Fitting an antibody to a MerR family regulator

How does one protein grip a surface that is greasy in one place, acidic in another, and edged with hydroxyls and exposed backbone? Burying the hydrocarbon can pay well, but every polar group stripped of its water needs a new partner. That was the problem posed by this site on a MerR family transcriptional regulator from Clostridioides difficile.

The target sequence was: MEKQYFTTGEFAKLCGISKQTLIFYDKIGIFSPEYKDKNNYRYYSVYQYDTLDILQSLREIGMSLEEIKEYIQNRTPQLCVKMLKEEEKKIREKIKN

The starting binder was an antibody Fv: VH: EVQLVESGGGLVQPGGSLRLSCAASGFDLYKSEMHWVRQAPGKGLEWVASIYPLFDYSSYADSVKGRFTISADTSKNTAYLQMNSLRAEDTAVYYCARERRYYFEYWGQGTLVTVSS VL: DIQMTQSPSSLSASVGDRVTITCRASQSILNLLAWYQQKPGKAPKLLIYSAIILQSGVPSRFSGSRSGTDFTLTISSLQPEDFATYYCQQSFSLLRTFGQGTKVEIK

Predicted starting complex, target first:
Amino acid sequence: MEKQYFTTGEFAKLCGISKQTLIFYDKIGIFSPEYKDKNNYRYYSVYQYDTLDILQSLREIGMSLEEIKEYIQNRTPQLCVKMLKEEEKKIREKIKN
Amino acid sequence: EVQLVESGGGLVQPGGSLRLSCAASGFDLYKSEMHWVRQAPGKGLEWVASIYPLFDYSSYADSVKGRFTISADTSKNTAYLQMNSLRAEDTAVYYCARERRYYFEYWGQGTLVTVSS
Amino acid sequence: DIQMTQSPSSLSASVGDRVTITCRASQSILNLLAWYQQKPGKAPKLLIYSAIILQSGVPSRFSGSRSGTDFTLTISSLQPEDFATYYCQQSFSLLRTFGQGTKVEIK
């Protein structure tokens, strides 16, 4: 049976980021654990790996944390595609200049 | 024009305390990510602490965790670094820096902290 | 913590030389890398962000490149004002880390 849940430290190691970054993401509402137990320990699922990977890609194309938070809170598939295209255009313009 | 002006550095004995200030102008500190970066004499740059006022969040390097506290007074557009239990290895020039989209685009002039008997 | 290994620690060069500085990350940091220039007694100045993009006002003789976790800063034709110390810095982690620096000196 595959492991279904990871602690913050385990998930941070899996994803190559710090525990502090995961805790920060949860506190600001852009990436939260699947659940927290009665002692507020955070547990992430393996299925959240792809979601975190997408978030990190949004950072790579230059979206601010505030912009990412707005996207996550209001996302639809169509909005996601629109925002990625807009950020790609901004990066292309910076490279030309 | 964006400007950052540090103040509050000086000579202090080991175990002592100092509070550094970073007065910001030309932008709204509330919407900004602010950092302290230090440089020991003849050494490289070391990140110390960050504050994200919009998110009410702060983070620290392990070397200063529990001894240093970063804060902001957004009504005064000023960030602070409270340094307690100072050690000789904390001797450095301390810079405040404004992050813009992940990178330290603006830096102050720095303020020297010397921890010596 | 993500270690940034910068090489060389120092180099001597003449005006007009092509200078290459390398920075290796201990893990993937995507393109979240910056290069800073620092002159004696001055604050660091951002040169390059997102590994390859020049900051506004930075001369075009500076360029950045990336191959996996290896990052390179190149000065195509060194000028007198380019003698300084250069640092790479990763922004992938909330816990930011700098390379140890590369001092570029007059030969």
């Amino acid at each position: 049976m595959e492991k279904q849940y990871f602690t913050t430290g385990e998930f941070a190691k899996l994803c190559g980021i710090s525990k502090q970054t995961l805790i920060f993401y949860d506190k600001i509402g852009i990436f939260s654990p699947e659940y927290k137990d009665k002692n507020n320990y955070r547990y992430y699922s393996v299925y959240q790996y792809d979601t975190l990977d997408i978030l990190q890609s949004l950072r790579e194309i230059g979206m601010s944390l505030e912009e990412i938070k707005e996207y996550i809170q209001n996302r639809t598939p169509q909005l996601c595609v629109k925002m990625l295209k807009e950020e790609e255009k901004k990066i292309r313009e910076k490279i030309k200049n | 024009e964006v400007q950052l002006v540090e103040s509050g550095g000086g000579l202090v004995q080991p175990g002592g305390s100092l509070r550094l200030s970073c007065a910001a102008s030309g932008f709204d500190l509330y919407k900004s990510e602010m950092h302290w970066v230090r440089q020991a004499p003849g050494k490289g740059l070391e990140w110390v602490a960050s504050i994200y006022p919009l998110f009410d969040y702060s983070s620290y390097a392990d070397s200063v965790k529990g001894r240093f506290t970063i804060s902001a007074d957004t009504s005064k557009n000023t960030a602070y670094l409270q340094m307690n239990s100072l050690r000789a290895e904390d001797t450095a020039v301390y810079y405040c820096a404004r992050e813009r989209r992940y990178y330290f685009e603006y830096w102050g002039q720095g303020t020297l902290v010397t921890v010596s008997s | 913590d993500i270690q940034m290994t910068q090489s060389p620690s120092s180099l001597s060069a003449s005006v007009g030389d092509r200078v290459t500085i390398t920075c290796r990350a201990s893990q993937s940091i995507l393109n979240l890398l910056a290069w800073y220039q620092q002159k004696p007694g001055k604050a660091p100045k951002l040169l390059i962000y997102s590994a390859i993009i020049l900051q506004s006002g930075v001369p075009s003789r500076f360029s950045g490149s990336r191959s996996g976790t290896d990052f390179t800063l190149t000065i195509s034709s060194l000028q007198p004002e380019d003698f300084a110390t250069y640092y790479c810095q990763q922004s992938f982690s909330l816990l930011r880390t700098f390379g140890q620096g590369t001092k570029v000196e007059i030969k």

Residues are numbered sequentially along each chain, not by an antibody scheme. Binder residues are called heavy-chain or light-chain, and their partners belong to the target. Every structure and every change in binding came from computation, not measurement.

The first step was light-chain Y49H, at a framework tyrosine that only grazed target K94. Bearing this substitution, the binder was predicted to bind less strongly, so the starting design remained the running best. The histidine found no lasting partner, and so faint a lost contact hardly explains the result.

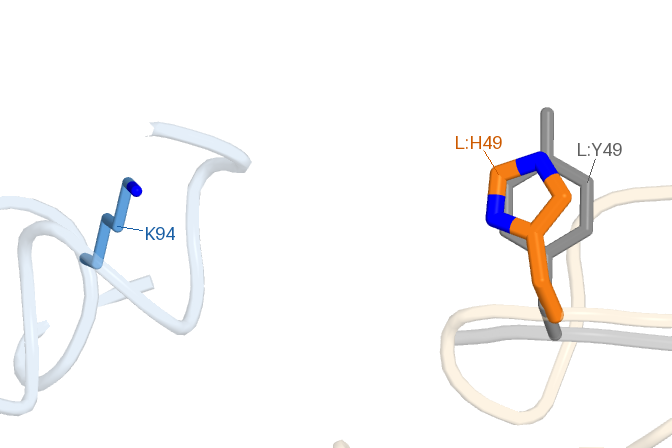
Light-chain Y49H near target K94, with the old side chain gray, the new one orange and target residues blue. Here and below, any dashes link polar atoms that lie close in one sampled model; the text goes by what most predictions agree on, which may be fewer bonds.

Step two paired heavy-chain Y102S with light-chain N31S. The CDR-H3 tyrosine lay against target R59, M63, S64 and L65 and hydrogen-bonded to the M63 backbone; the asparagine bonded to E60. Relative to the running best, the pair weakened the predicted association and was dropped. Light-chain S31 still held E60, but heavy-chain S102 made only a hydrogen bond to R59. Losing the ring's broad footprint was the likelier cost, though neither mutation was tried alone.

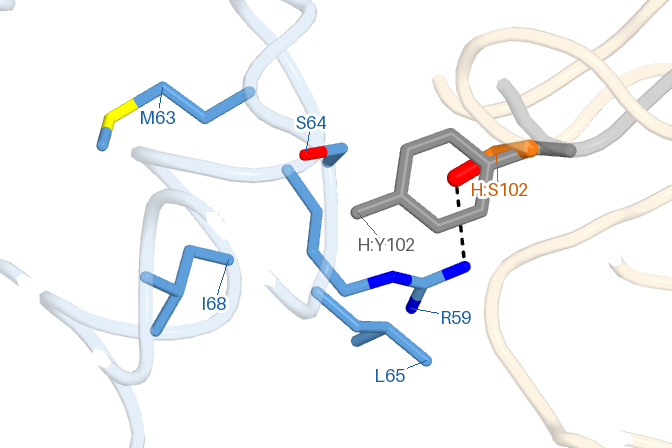
Heavy-chain Y102S with target R59, M63, S64, L65 and I68.

Step three combined heavy-chain Y57F, in CDR-H2, with light-chain S91A, in CDR-L3. The tyrosine touched target F24 and K27, and the serine bonded to R59 through its backbone. The predicted affinity conferred by the pair exceeded that of the running best, and both were kept. The phenylalanine rested on I23 and F24, the alanine preserved the backbone bond, and the heavy-chain Y60 backbone reached Q20. Shedding hydroxyls may have made burial cheaper, but the credit cannot be divided.

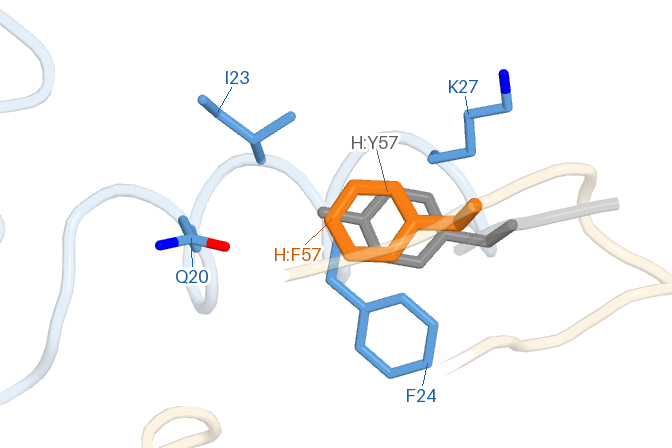
Heavy-chain Y57F with target Q20, I23, F24 and K27.

Next came light-chain L30R, at a CDR-L1 leucine lying against target Q56 and E60. In comparison to the running best, this binder showed a predicted gain in affinity and took its place. Arginine kept those contacts while adding salt bridges to D53 and E60 and hydrogen bonds to S57 and the D53 backbone. Its long stem could apparently do the leucine's job while its positive tip served an acidic patch.

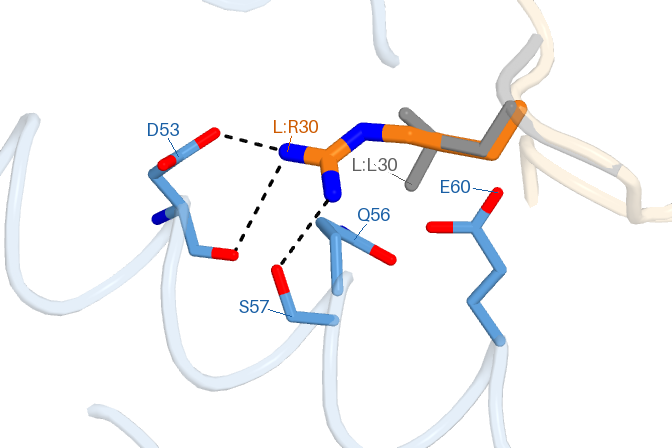
Light-chain L30R with target D53, Q56, S57 and E60.

Step five was light-chain A91W, where alanine met target R59 only through its backbone. If this mutation was made, the prediction ran, the binder would bind far worse, and it was discarded. No reliable arrangement of the complex emerged, so the new contacts are unknown. Most likely there was no room for an indole.

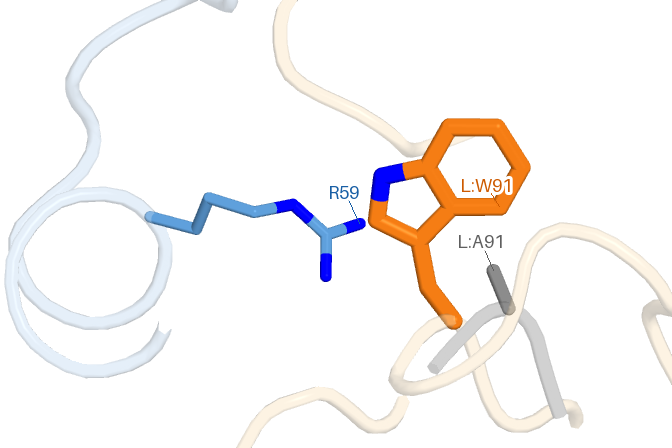
Light-chain A91W with target R59.

Step six made light-chain I53E/L94S. The isoleucine, in CDR-L2, touched target I91 and K94; the leucine, in CDR-L3, lay across Q20, T21 and F24. Bearing these substitutions, the binder was expected to bind less strongly, and neither was kept. The glutamate formed a salt bridge with K94 and the serine added hydrogen bonds to T21, but they let go of I91 and F24. The new polar bonds perhaps failed to repay that lost hydrophobic contact.

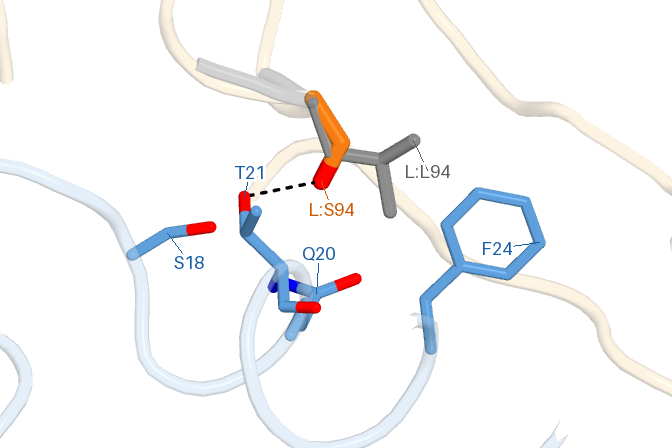
Light-chain L94S with target S18, Q20, T21 and F24.

Step seven was heavy-chain L54K/F55Y, in CDR-H2. By then the leucine had no stable partner, while the phenylalanine touched target F24 and I28. Relative to the running best, the pair strengthened the modelled association and was carried forward. The lysine formed a salt bridge with E66, and the tyrosine hydrogen-bonded to the same glutamate while staying on I28. Engaging that carboxylate plausibly helped, through either residue or both.

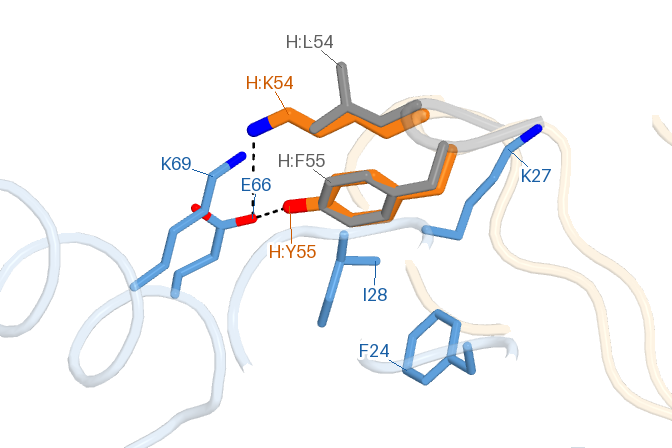
Heavy-chain L54K/F55Y with target F24, K27, I28, E66 and K69.

Step eight joined heavy-chain F57W to light-chain L94T. The phenylalanine was touching target I23, F24 and K27, and the leucine Q20, T21 and F24. The computed affinity roughly equalled that of the running best, which stayed in place. Tryptophan extended to Q20, and threonine hydrogen-bonded to T21 while still touching F24, as serine had not. Both may have been harmless, or a gain may have masked a loss.

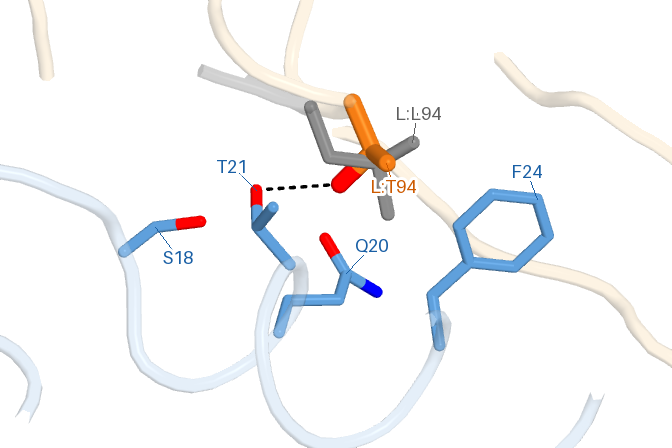
Light-chain L94T with target S18, Q20, T21 and F24.

Step nine was light-chain S93D, at a CDR-L3 serine hydrogen-bonded to target S18 and T21. In comparison to the running best, the binder showed a gain in predicted affinity, and the mutation was adopted. Aspartate kept those bonds and also nestled against I17 and S18. Here the target passes from a loop into a helix, and a short carboxylate probably suited the hydroxyls and backbone amide on offer.

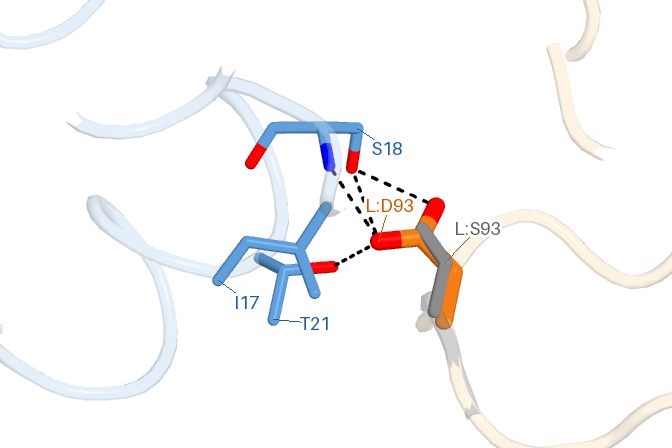
Light-chain S93D with target I17, S18 and T21.

Step ten tried light-chain N31S/D93T, replacing the asparagine on target E60 and the aspartate on I17, S18 and T21. With both made, the binder was expected to bind worse, and they were set aside. Serine again held E60, whereas threonine merely touched I17. The vanished bonds to S18 and T21 were the likelier cause, although the serine may have shared the blame.

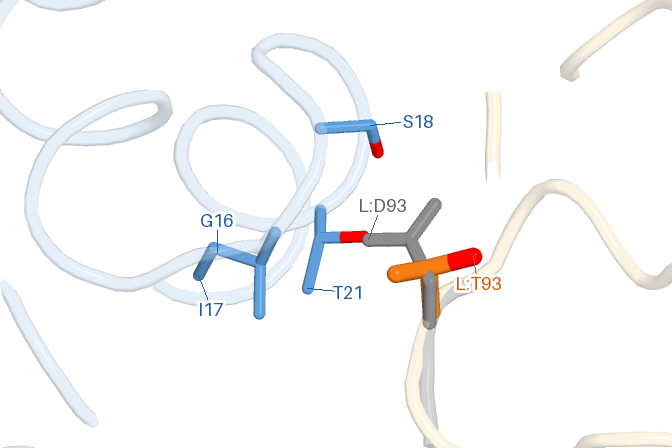
Light-chain D93T with target G16, I17, S18 and T21.

Step eleven, heavy-chain K54G, replaced the lysine paired with target E66. Bearing glycine, the binder was predicted to bind with about unchanged strength, and the running best kept its lysine. Glycine made no steady contact, so the salt bridge seemed dispensable, at least with heavy-chain Y55 still beside it.

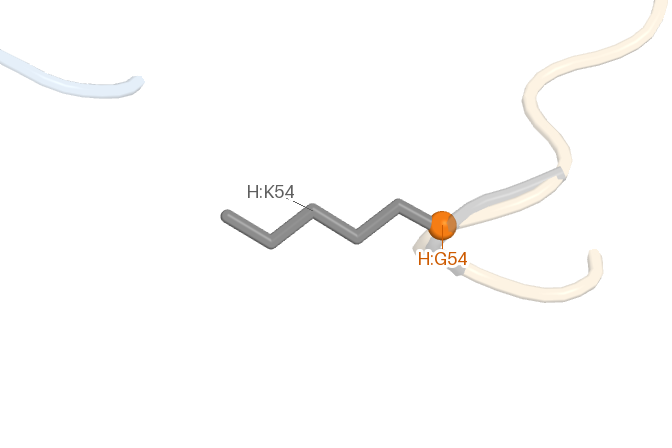
Heavy-chain K54G, with the old binder laid onto the new pose and no target residue near enough to draw.

Step twelve, light-chain D93E, lengthened by one methylene the acid bonded to target S18 and T21. Relative to the running best, it weakened the predicted association and was not kept. Glutamate bonded to the same partners, so the contacts do not explain the loss. A longer, more flexible chain may simply have cost more to hold in place.

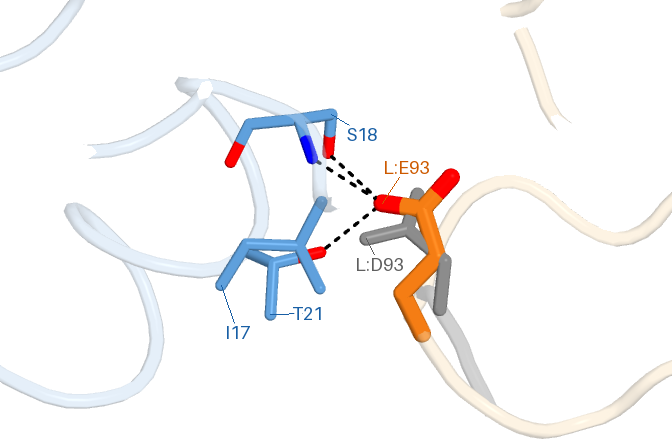
Light-chain D93E with target I17, S18 and T21, the old binder laid onto the new pose.

Step thirteen was heavy-chain Y55M, at the tyrosine that touched target I28 and bonded to E66. The predicted affinity conferred by methionine about matched that of the running best, so tyrosine stayed. Methionine covered I28 without the hydrogen bond. Thus either link to E66 could apparently be spared singly; they were never removed together from this design.

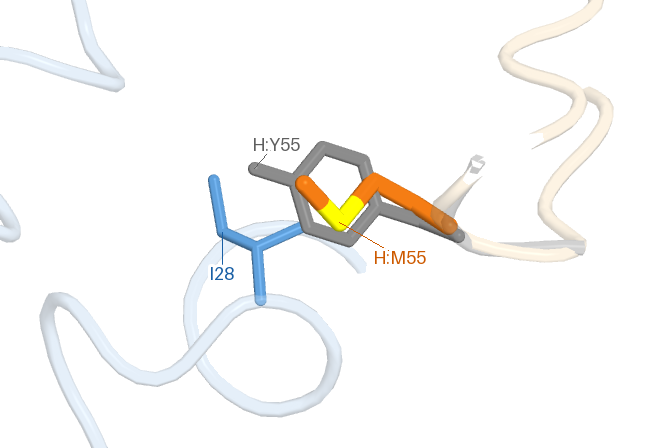
Heavy-chain Y55M with target I28, the old binder laid onto the new pose.

Step fourteen combined heavy-chain R101Y with light-chain D93S. The CDR-H3 arginine touched target S64, bonded to the G62 backbone and formed a salt bridge with E67; the aspartate engaged I17, S18 and T21. In comparison to the running best, the binder showed a computed loss of affinity and was dropped. Tyrosine lay along M63, S64 and E67, hydrogen-bonding to the last, while serine kept its bonds but lost the close fit against I17 and S18. Undoing step nine might alone have accounted for the loss.

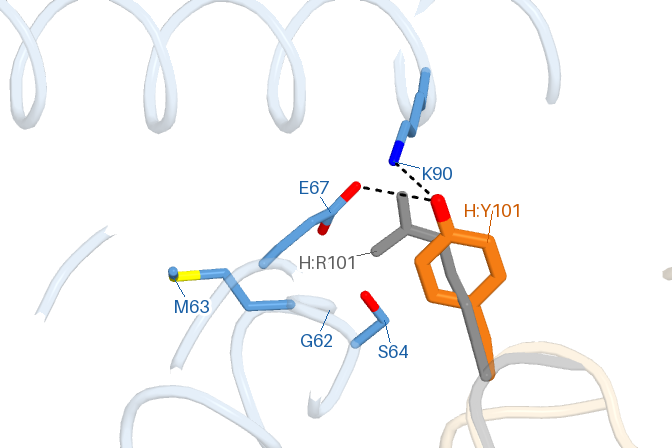
Heavy-chain R101Y with target G62, M63, S64, E67 and K90, the old binder laid onto the new pose.

Step fifteen was light-chain A91V, at the alanine whose backbone bonded to target R59. If valine was put there, the binder was expected to bind about equally well, so alanine was retained. The backbone bond survived and nothing was added at that position, which seemed to accept modest bulk without rewarding it.

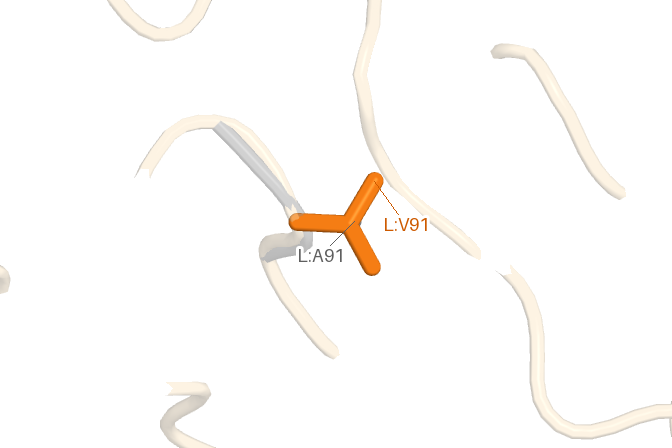
Light-chain A91V, with the old binder laid onto the new pose and no target residue near enough to draw.

Step sixteen, heavy-chain R101H, replaced the arginine engaging target G62, S64 and E67. Bearing histidine, the binder had essentially unchanged predicted strength, and the running best stood. Only the contact with S64 remained. The salt bridge to E67 apparently contributed little overall, perhaps because target K90, a like charge, was not far away.

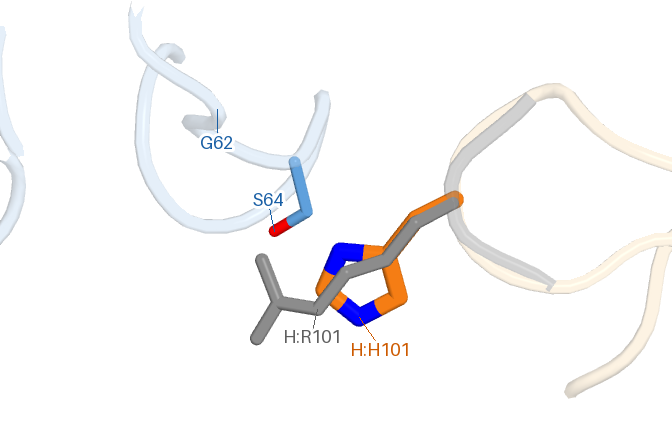
Heavy-chain R101H with target G62 and S64, the old binder laid onto the new pose.

Step seventeen made light-chain R30S/D93E, replacing the arginine on target D53, Q56, S57 and E60 and the aspartate on I17, S18 and T21. Relative to the running best, the pair weakened the modelled association and was rejected. Serine only touched E60, with no salt bridges, while glutamate again bonded to S18 and T21. Since D93E had been unfavorable alone, the serine's share remained uncertain.

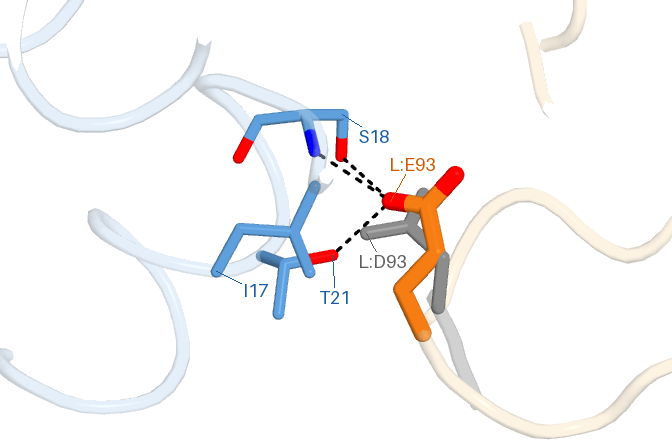
Light-chain D93E with target I17, S18 and T21, the old binder laid onto the new pose.

Step eighteen, light-chain D93Y, put a ring in place of the aspartate bonded to target S18 and T21. The predicted affinity conferred by tyrosine trailed that of the running best, and aspartate stayed. The ring touched I17 and S18 and bonded to the G16 backbone, but the bonds to S18 and T21 disappeared, as did the hold of light-chain Q27 on G16. Its size probably displaced more than it supplied.

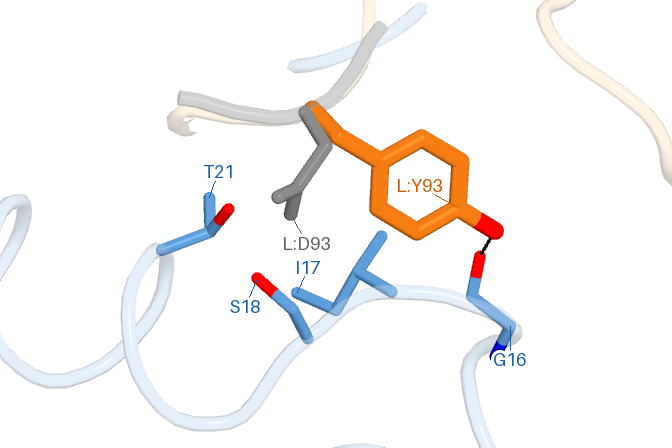
Light-chain D93Y with target G16, I17, S18 and T21, the old binder laid onto the new pose.

The best design overall was therefore the one from step nine, carrying heavy-chain L54K/F55Y/Y57F and light-chain L30R/S91A/S93D. It was predicted to bind far better than the start, with a confidently modelled interface.

Its sequence was: VH: EVQLVESGGGLVQPGGSLRLSCAASGFDLYKSEMHWVRQAPGKGLEWVASIYPKYDFSSYADSVKGRFTISADTSKNTAYLQMNSLRAEDTAVYYCARERRYYFEYWGQGTLVTVSS VL: DIQMTQSPSSLSASVGDRVTITCRASQSIRNLLAWYQQKPGKAPKLLIYSAIILQSGVPSRFSGSRSGTDFTLTISSLQPEDFATYYCQQAFDLLRTFGQGTKVEIK

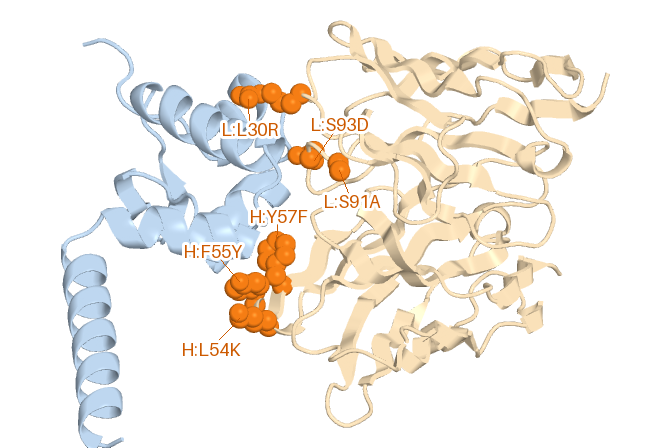
The whole final complex, with the target pale blue, the binder pale orange and the side chains that differ from the start as orange spheres.

So what did this target want from a binder? Most clearly, the predictions favored a long, positive side chain at light-chain 30, facing target D53 and E60, and a short acid at light-chain 93, facing S18 and T21. Aspartate there outdid serine, glutamate and tyrosine.

Less directly, they favored covering the hydrophobic face formed by target I23, F24 and I28, with rings at heavy-chain 52 and 57, a ring or methionine at heavy-chain 55, and leucine at light-chain 94. They also favored keeping heavy-chain Y102 across target R59 and M63 to L65, and a small residue at light-chain 91, whose backbone held R59.

The things to avoid, by these predictions, were great bulk at light-chain 91, a longer side chain at light-chain 93, histidine at light-chain 49 and, probably, serine in place of a large packing residue. Nor did every salt bridge count: those from heavy-chain 54 and 101 to target E66 and E67 could each be given up with little change in predicted affinity.